# Nanobody design against glycine cleavage system H protein 1

The target is glycine cleavage system H protein 1 from Pseudomonas aeruginosa. Its binding site combines an exposed loop, neighbouring strands and a largely hydrophobic patch on adjacent helices.

Target sequence: MSKLRFTTDHEWLRQDDDGLLTVGITAYAQDALGDVVFVQLPELGEHAAGSEVAVLESVKAASNILMPLDGEVVAINDALPDAPELVNQDPLGEAWFFRFRPADAGAWEKLLDQAAYDRLLNANADA

Starting nanobody: QVQLQESGGGLVQAGGSLRLSCAASGGTISKYDMGWFRQAPGKEREFVAASTPLEDLTYYADSVRGRFTISRDNAKNTVYLEMNSLKPEDTAVYYCAARGLLGFGLGTAGSYDFWGQGTQVTVSS

Structure prediction before any mutation:
């Protein structure tokens, strides 16, 4: 069974059965970014929280995506560089970015669950 | 609107330490992602560190990890950057920045809406 949590930088993390976390950006994030034309994914191996692990470029902007938690990247989505528009079309599905093994499983529990993320979006839209 | 004022910059010798402060007014820092960026002459403004209000998660650029620490004091409405083991390469104007929680691109300067005026840090050899 999968569990889903979020960062305040609008990344989703899905907990897979093997203890790995799969990472992508939310529907809100891809909409804010606009039409994605370039994706660069991380190298495999250790990355600390805050390391640049992806670059997304849209017709509007470029964004550096930071590693959400300390861990070891073990897989990347090789399809994304060849089809960056998947980020807009299926951000929570086919456009996963990478999978990693978190260094501290307790850090994942500090992320937003779905209800908290929805409240973050709704409360801050009024601001 | 939140307004930000940096202080604590100055001249320091390599290997030394410095603590920057970012005092906020017109809003509470507990409602913002807070970041530090720096800009050396002739270079683009680059990400240094960020703090989210969620569980005090902190993020660091690789070039400063292990040497710099971002922290918050909500009672003083202030964000800090403790800089240790300073190198000449750390010489830059350091900027404090804030963004609402709907911003995207935590390490991207363009995602931040509110900026301080900057404080100069110069690291001599």
């Amino acid at each position: 069974m999968s569990k889903l949590r979020f960062t305040t930088d609008h990344e989703w993390l899905r907990q897979d059965d093997d203890g790995l976390l799969t990472v992508g950006i939310t529907a809100y994030a891809q909409d804010a970014l606009g039409d994605v034309v370039f994706v660069q994914l991380p190298e495999l191996g250790e990355h600390a929280a805050g390391s640049e692990v992806a670059v997304l470029e849209s017709v509007k902007a470029a964004s550096n995506i930071l590693m959400p938690l300390d861990g070891e990247v073990v897989a990347i989505n090789d399809a994304l560089p060849d089809a960056p528009e998947l980020v807009n079309q299926d951000p929570l599905g086919e456009a996963w970015f990478f999978r990693f093994r978190p260094a501290d499983a307790g850090a994942w529990e500090k992320l937003l669950d779905q209800a908290a993320y929805d409240r973050l979006l709704n409360a801050n839209a009024d601001a | 609107q939140v307004q930000l004022q940096e202080s604590g910059g100055g001249l320091v010798q390599a290997g030394g330490s410095l603590r920057l402060s970012c005092a906020a007014s017109g809003g509470t820092i507990s409602k913002y992602d807070m970041g530090w960026f720096r800009q050396a002459p002739g270079k683009e403004r680059e990400f240094v560190a960020a703090s989210t209000p969620l569980e005090d998660l902190t993020y660091y650029a690789d070039s400063v990890r292990g040497r710099f620490t971002i922290s918050r004091d909500n009672a003083k409405n202030t964000v800090y950057l403790e800089m240790n083991s300073l190198k000449p390469e750390d010489t830059a104007v350091y900027y404090c920045a804030a963004r609402g929680l709907l911003g995207f691109g935590l390490g991207t300067a363009g995602s931040y809406d509110f900026w301080g005026q900057g404080t100069q840090v110069t690291v001599s050899s």

At the start, the binder's CDR3 runs along target T8, D9 and H10 and reaches the helices bearing Y28 and L121. CDR2 lies near target P68, K110 and L112. Numbering is sequential along each chain, without an antibody scheme, and all mutations are in the binder. Structures and binding changes alike are a model's predictions, not measurements.

## 1. Positions 100 and 111

The first step changes G to N at position 100 and S to E at position 111, two CDR3 residues with no consistent target contact. Predicted binding is improved, and this becomes the running best.

Neither new residue settles against the target, so their own contacts do not explain the gain. The effect may be indirect: binder E55 now touches target T7 and hydrogen-bonds to T8.

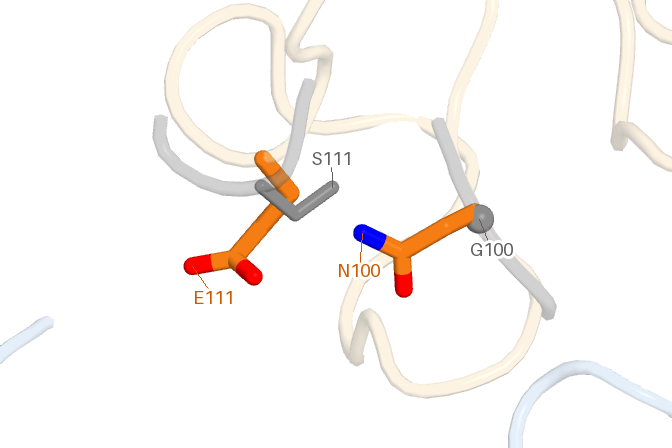
G to N at position 100 and S to E at position 111, with old side chains gray and new ones orange; target residues, blue elsewhere, are too distant to appear. These views use one predicted model apiece and draw its polar contacts as dashes; some don't hold up in repeat predictions, and the text doesn't count them.

## 2. Positions 55 and 57

The mutations are E to T at position 55 and L to V at position 57. The glutamate contacts target T7, T8 and L112, and the leucine meets target K110. The variant is a poorer predicted binder and is dropped.

The threonine keeps only target L112, and the valine just grazes the surface. The shorter side chains probably cover this patch less well.

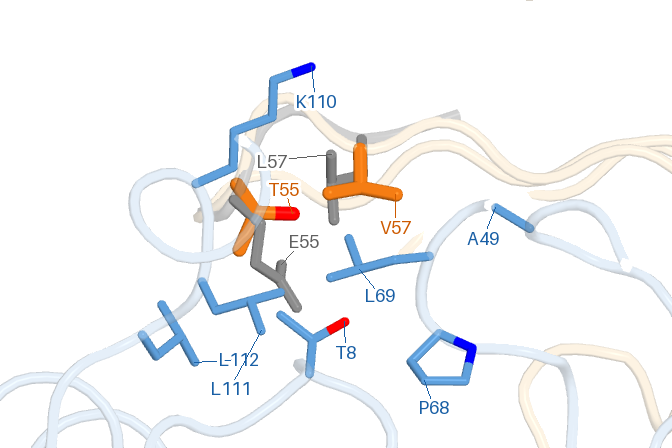
E to T at position 55 and L to V at position 57, near target T8, K110 and L112.

## 3. Positions 33, 101 and 104

This step combines D to P at position 33, L to Y at position 101 and F to L at position 104. The aspartate hydrogen-bonds to target T8, the leucine touches target L120, and the phenylalanine fills a target pocket including I25, A29, L33 and I65.

Predicted binding is greatly reduced, and the model cannot place the binder reliably. An underfilled pocket or a lost hydrogen bond could contribute.

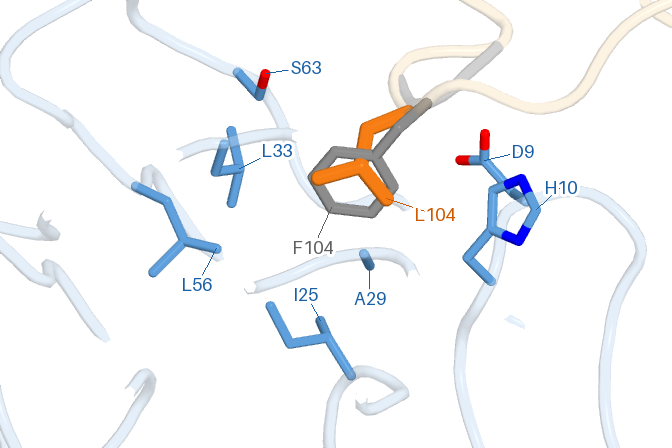
F to L at position 104, among target I25, A29 and L33.

## 4. Positions 99 and 106

Next come R to Q at position 99 and L to F at position 106. The arginine forms a salt bridge with target D9, while the leucine rests against target D9 and L66. The pair is predicted to destabilize the complex severely.

No dependable structure results. Neutral glutamine cannot keep the salt bridge, and phenylalanine may crowd the same loop.

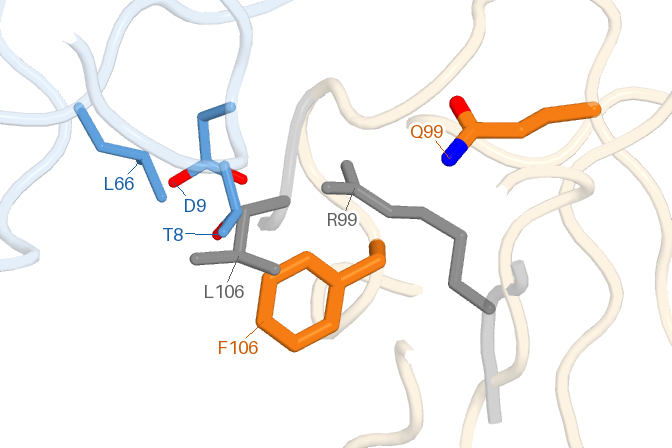
R to Q at position 99 and L to F at position 106, with target T8, D9 and L66.

## 5. Positions 57 and 107

Here L to F at position 57 accompanies G to A at position 107. The leucine contacts target K110, and the glycine skims target L66. By the model, this variant is far less likely to bind.

Its placement is uncertain, so contacts offer no explanation. Either larger residue might lack room.

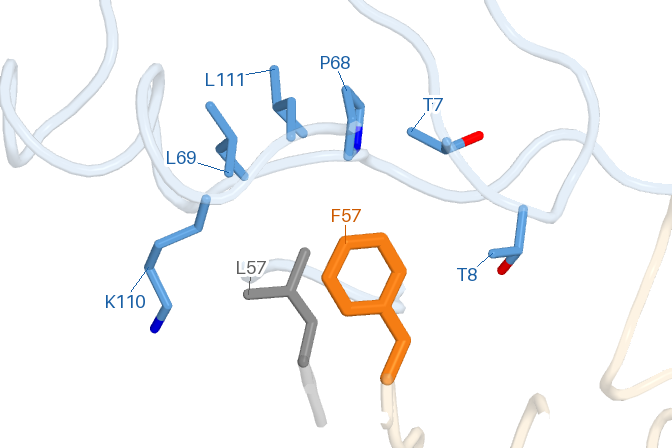
L to F at position 57, near target P68, L69 and K110.

## 6. Positions 57 and 104

L to F at position 57 now joins F to K at position 104. The old residues sit against target K110 and in the hydrophobic pocket, respectively. The result is a much poorer predicted binder.

The model finds no convincing arrangement. Burying a charged lysine among nonpolar side chains is probably costly, though position 57 may share responsibility.

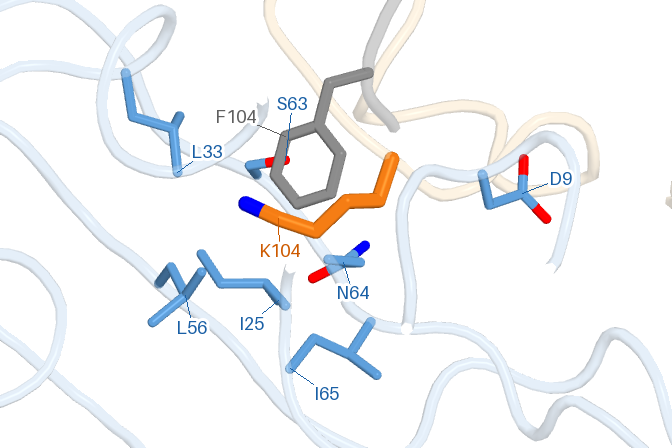
F to K at position 104, with target I25, L33 and I65.

## 7. Positions 57 and 59

This step makes L to P at position 57 and Y to A at position 59. The leucine touches target K110, while the tyrosine covers target A49, G50 and P68 and hydrogen-bonds to the P68 backbone. Predicted binding is sharply reduced.

New contacts cannot be assigned. Alanine lacks both ring and hydroxyl, and proline may distort CDR2.

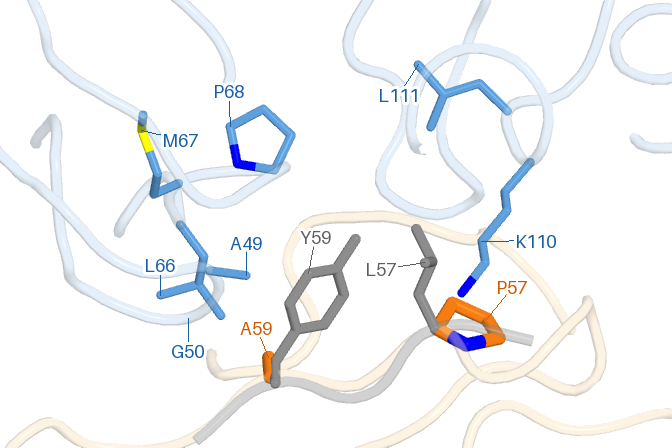
L to P at position 57 and Y to A at position 59, overlaid on the earlier pose beside target A49, P68 and K110.

## 8. Positions 52 and 102

The mutations are T to L at position 52 and L to F at position 102. The threonine brushes target T8, and the leucine nestles among target Y28, L121 and N124. The variant is predicted to bind far worse, leaving step 1 as the running best.

The bound geometry is unresolved. Added bulk at either position is a possible cause.

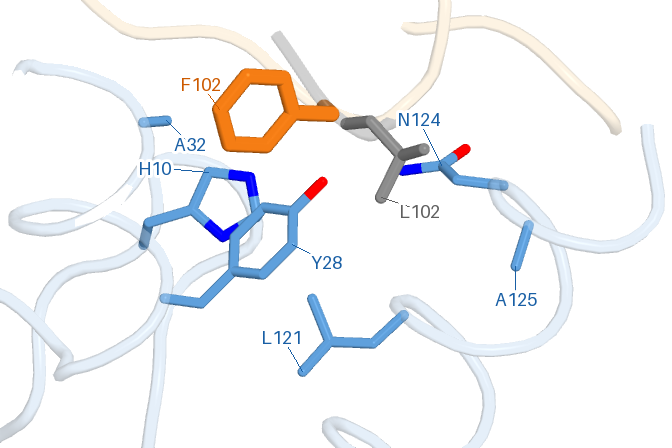
L to F at position 102, beside target Y28, L121 and N124.

## 9. Positions 52, 55 and 108

This step combines T to P at position 52, E to I at position 55 and T to D at position 108. Binder T52 brushes target T8, binder E55 contacts target T7, T8 and L112, and binder T108 lies loosely by target A62 to N64. Predicted binding is greatly improved, and all three mutations enter the running best.

Proline and isoleucine both press against target T8, with isoleucine also reaching L112. Aspartate hydrogen-bonds to the backbone and side chain of target N64. These gains plausibly outweigh the lost glutamate hydrogen bonds and some lost packing by binder L54, but no single mutation can be credited.

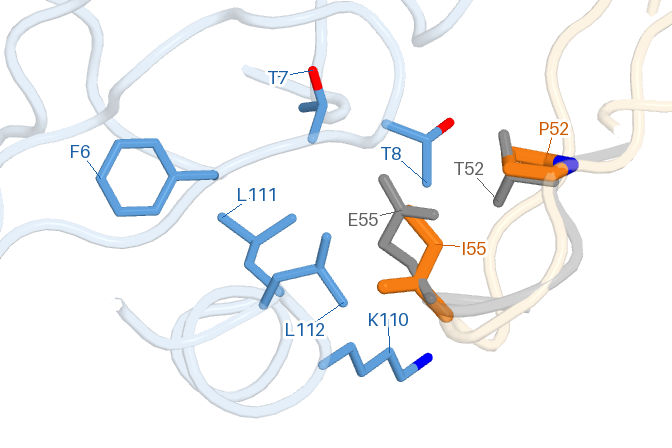
T to P at position 52 and E to I at position 55, near target T8 and L112.

## 10. Positions 57 and 103

Next are L to I at position 57 and G to A at position 103. The leucine now touches target L69 and K110, and the glycine backbone hydrogen-bonds to target H10. The pair is predicted to stabilize the complex and is carried forward.

The contacts stay the same and so leave the gain unexplained. Alanine, being less flexible than glycine, might steady CDR3, or isoleucine might fit more snugly.

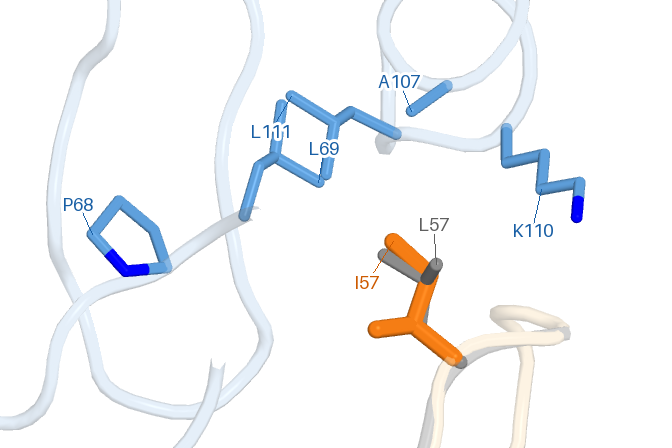
L to I at position 57, beside target L69 and K110.

## 11. Positions 101 and 102

Here L to F at position 101 comes with L to S at position 102. The first leucine contacts target L120 and N124, and the second contacts target Y28, L121 and N124. This is a far poorer predicted binder.

Phenylalanine retains the old contacts and adds target T8, whereas serine keeps only the backbone hydrogen bond to target Y28. Lost hydrophobic packing at position 102 is the likelier cause.

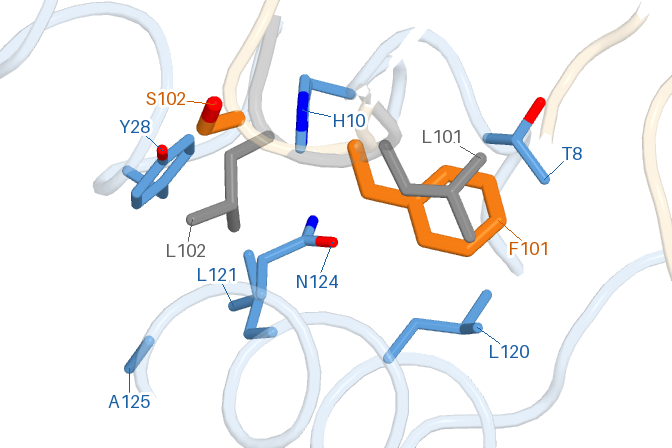
L to F at position 101 and L to S at position 102, with target Y28, L120 and L121.

## 12. Positions 101 and 102

The same leucines, lying against the target's helices, change again: L to Y at position 101 and L to G at position 102. The model makes binding much less likely.

The backbone hydrogen bonds survive and tyrosine touches target L120, but glycine has no side chain to set against target Y28 and L121. Backbone bonding alone seems insufficient here.

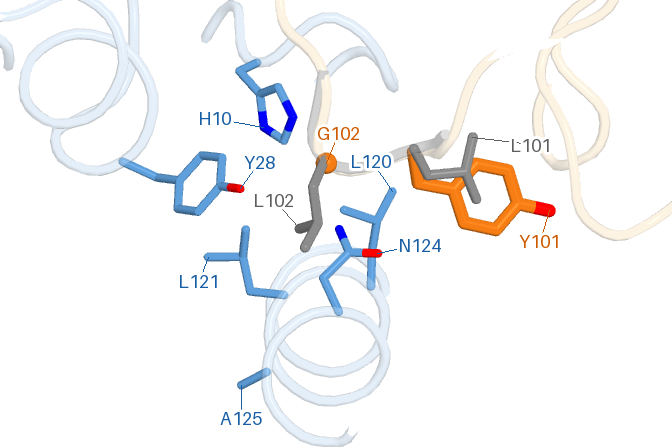
L to Y at position 101 and L to G at position 102, near target H10, Y28 and L120.

## 13. Positions 52 and 53

The mutations are P to Y at position 52 and P to H at position 53. The first proline rests on target T8, which the second only grazes. Predicted binding is strongly reduced.

Tyrosine spreads over target T7, T8 and D9, while histidine finds no lasting partner. Elsewhere, binder I57, Y60 and F104 lose contacts with target L69, A49 and L56, respectively, suggesting that the bulkier loop shifts the binder.

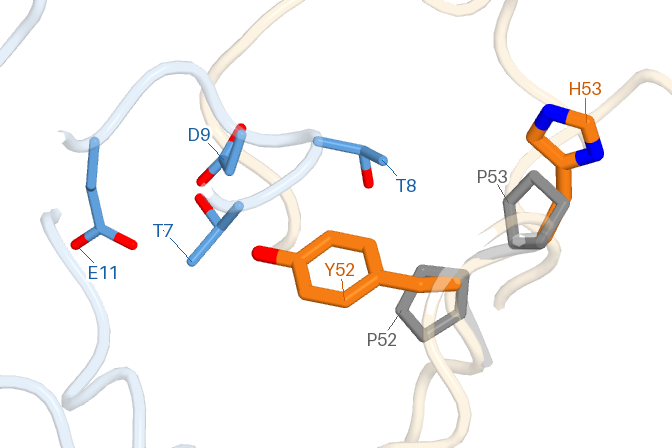
P to Y at position 52 and P to H at position 53, beside target T7, T8 and D9.

## 14. Positions 102 and 103

This step pairs L to E at position 102 with A to G at position 103. The leucine lies among target Y28, L121 and N124, and the alanine backbone bonds to target H10. The variant is predicted to bind much worse.

Glutamate touches only target N124, and both positions lose their backbone hydrogen bonds. A charge probably suits this nonpolar patch poorly, and glycine may loosen the loop.

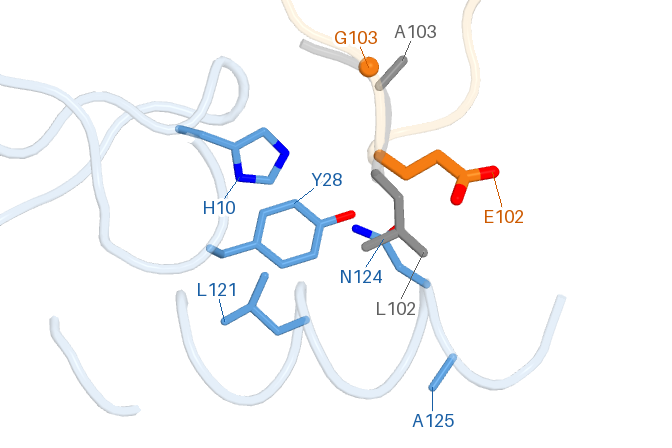
L to E at position 102 and A to G at position 103, with target H10, Y28 and N124.

## 15. Positions 33, 59 and 104

The changes are D to P at position 33, Y to A at position 59 and F to D at position 104. The old residues engage the target's T8, P68 patch and hydrophobic pocket, respectively. Together they are predicted to destabilize the complex greatly when replaced.

No reliable placement emerges. A carboxylate in the pocket is probably unfavorable, but the three effects cannot be separated.

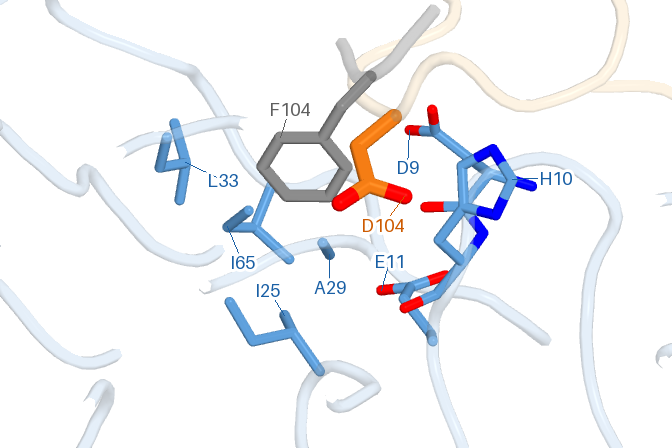
F to D at position 104, overlaid on the earlier pose among target I25, L33 and I65.

## 16. Positions 57, 102 and 104

Here I to V at position 57 joins L to W at position 102 and F to G at position 104. On the target, the isoleucine meets L69 and K110, the leucine meets Y28 and L121, and the phenylalanine occupies the pocket. Predicted binding is heavily reduced.

The modelled interface is too uncertain to read. Glycine would leave the pocket empty, and tryptophan may be too large.

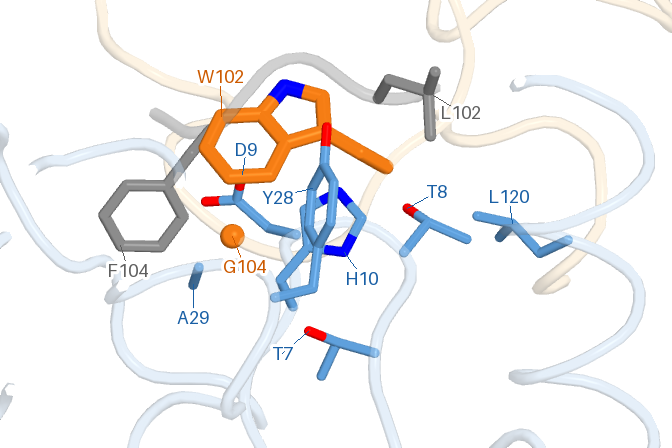
L to W at position 102 and F to G at position 104, overlaid on the earlier pose near target H10, Y28 and A29.

## 17. Positions 33 and 104

This step makes D to E at position 33 and F to I at position 104, replacing the aspartate bonded to target T8 and the ring in the pocket. By the model, the variant is far less likely to bind.

It has no trustworthy bound structure. Both mutations preserve chemical character, so length or shape probably matters at one or both positions.

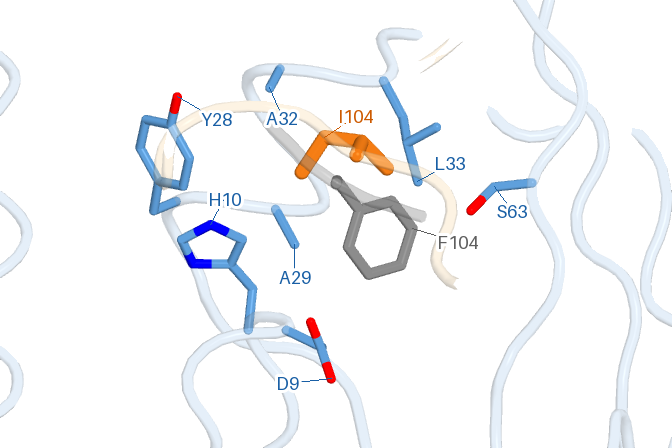
F to I at position 104, beside target H10, A29 and L33.

## The resulting design

The overall best comes from step 10 and carries the mutations of steps 1, 9 and 10. It is a far better predicted binder than the start, with a confidently modelled interface.

Final sequence: QVQLQESGGGLVQAGGSLRLSCAASGGTISKYDMGWFRQAPGKEREFVAASPPLIDITYYADSVRGRFTISRDNAKNTVYLEMNSLKPEDTAVYYCAARNLLAFGLGDAGEYDFWGQGTQVTVSS

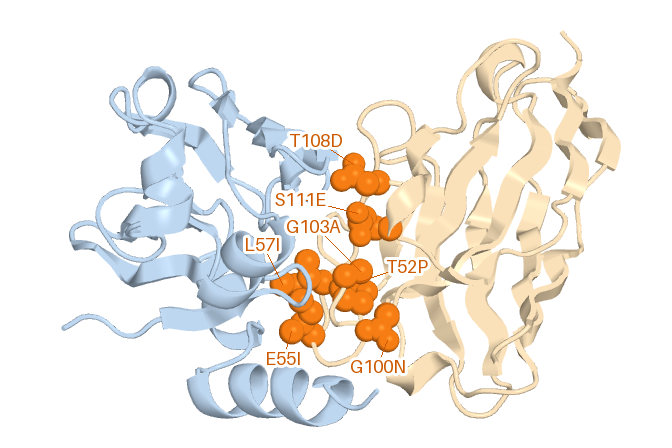
The final complex, with the target pale blue, the binder pale orange and side chains that differ from the start as orange spheres.

## What this target wants

The predictions favor a CDR3 whose backbone hydrogen-bonds to target D9, H10 and Y28, with binder F104 filling the hydrophobic pocket and a medium-sized nonpolar L102 between the helices. Polar contacts surround this core: binder R99 with target D9, binder D33 with target T8, and binder D108 with target N64.

In CDR2, they favor compact P52 against target T8, branched hydrophobic I55 and I57 near target K110, and aromatic Y59 over target P68.

They disfavor smaller or charged residues at binder position 104, tiny, polar or aromatic ones at 102, and bulky ones at 52. Variants replacing binder D33, Y59 or R99 also fare poorly. Every step changes several residues, so these preferences are inferences from combinations.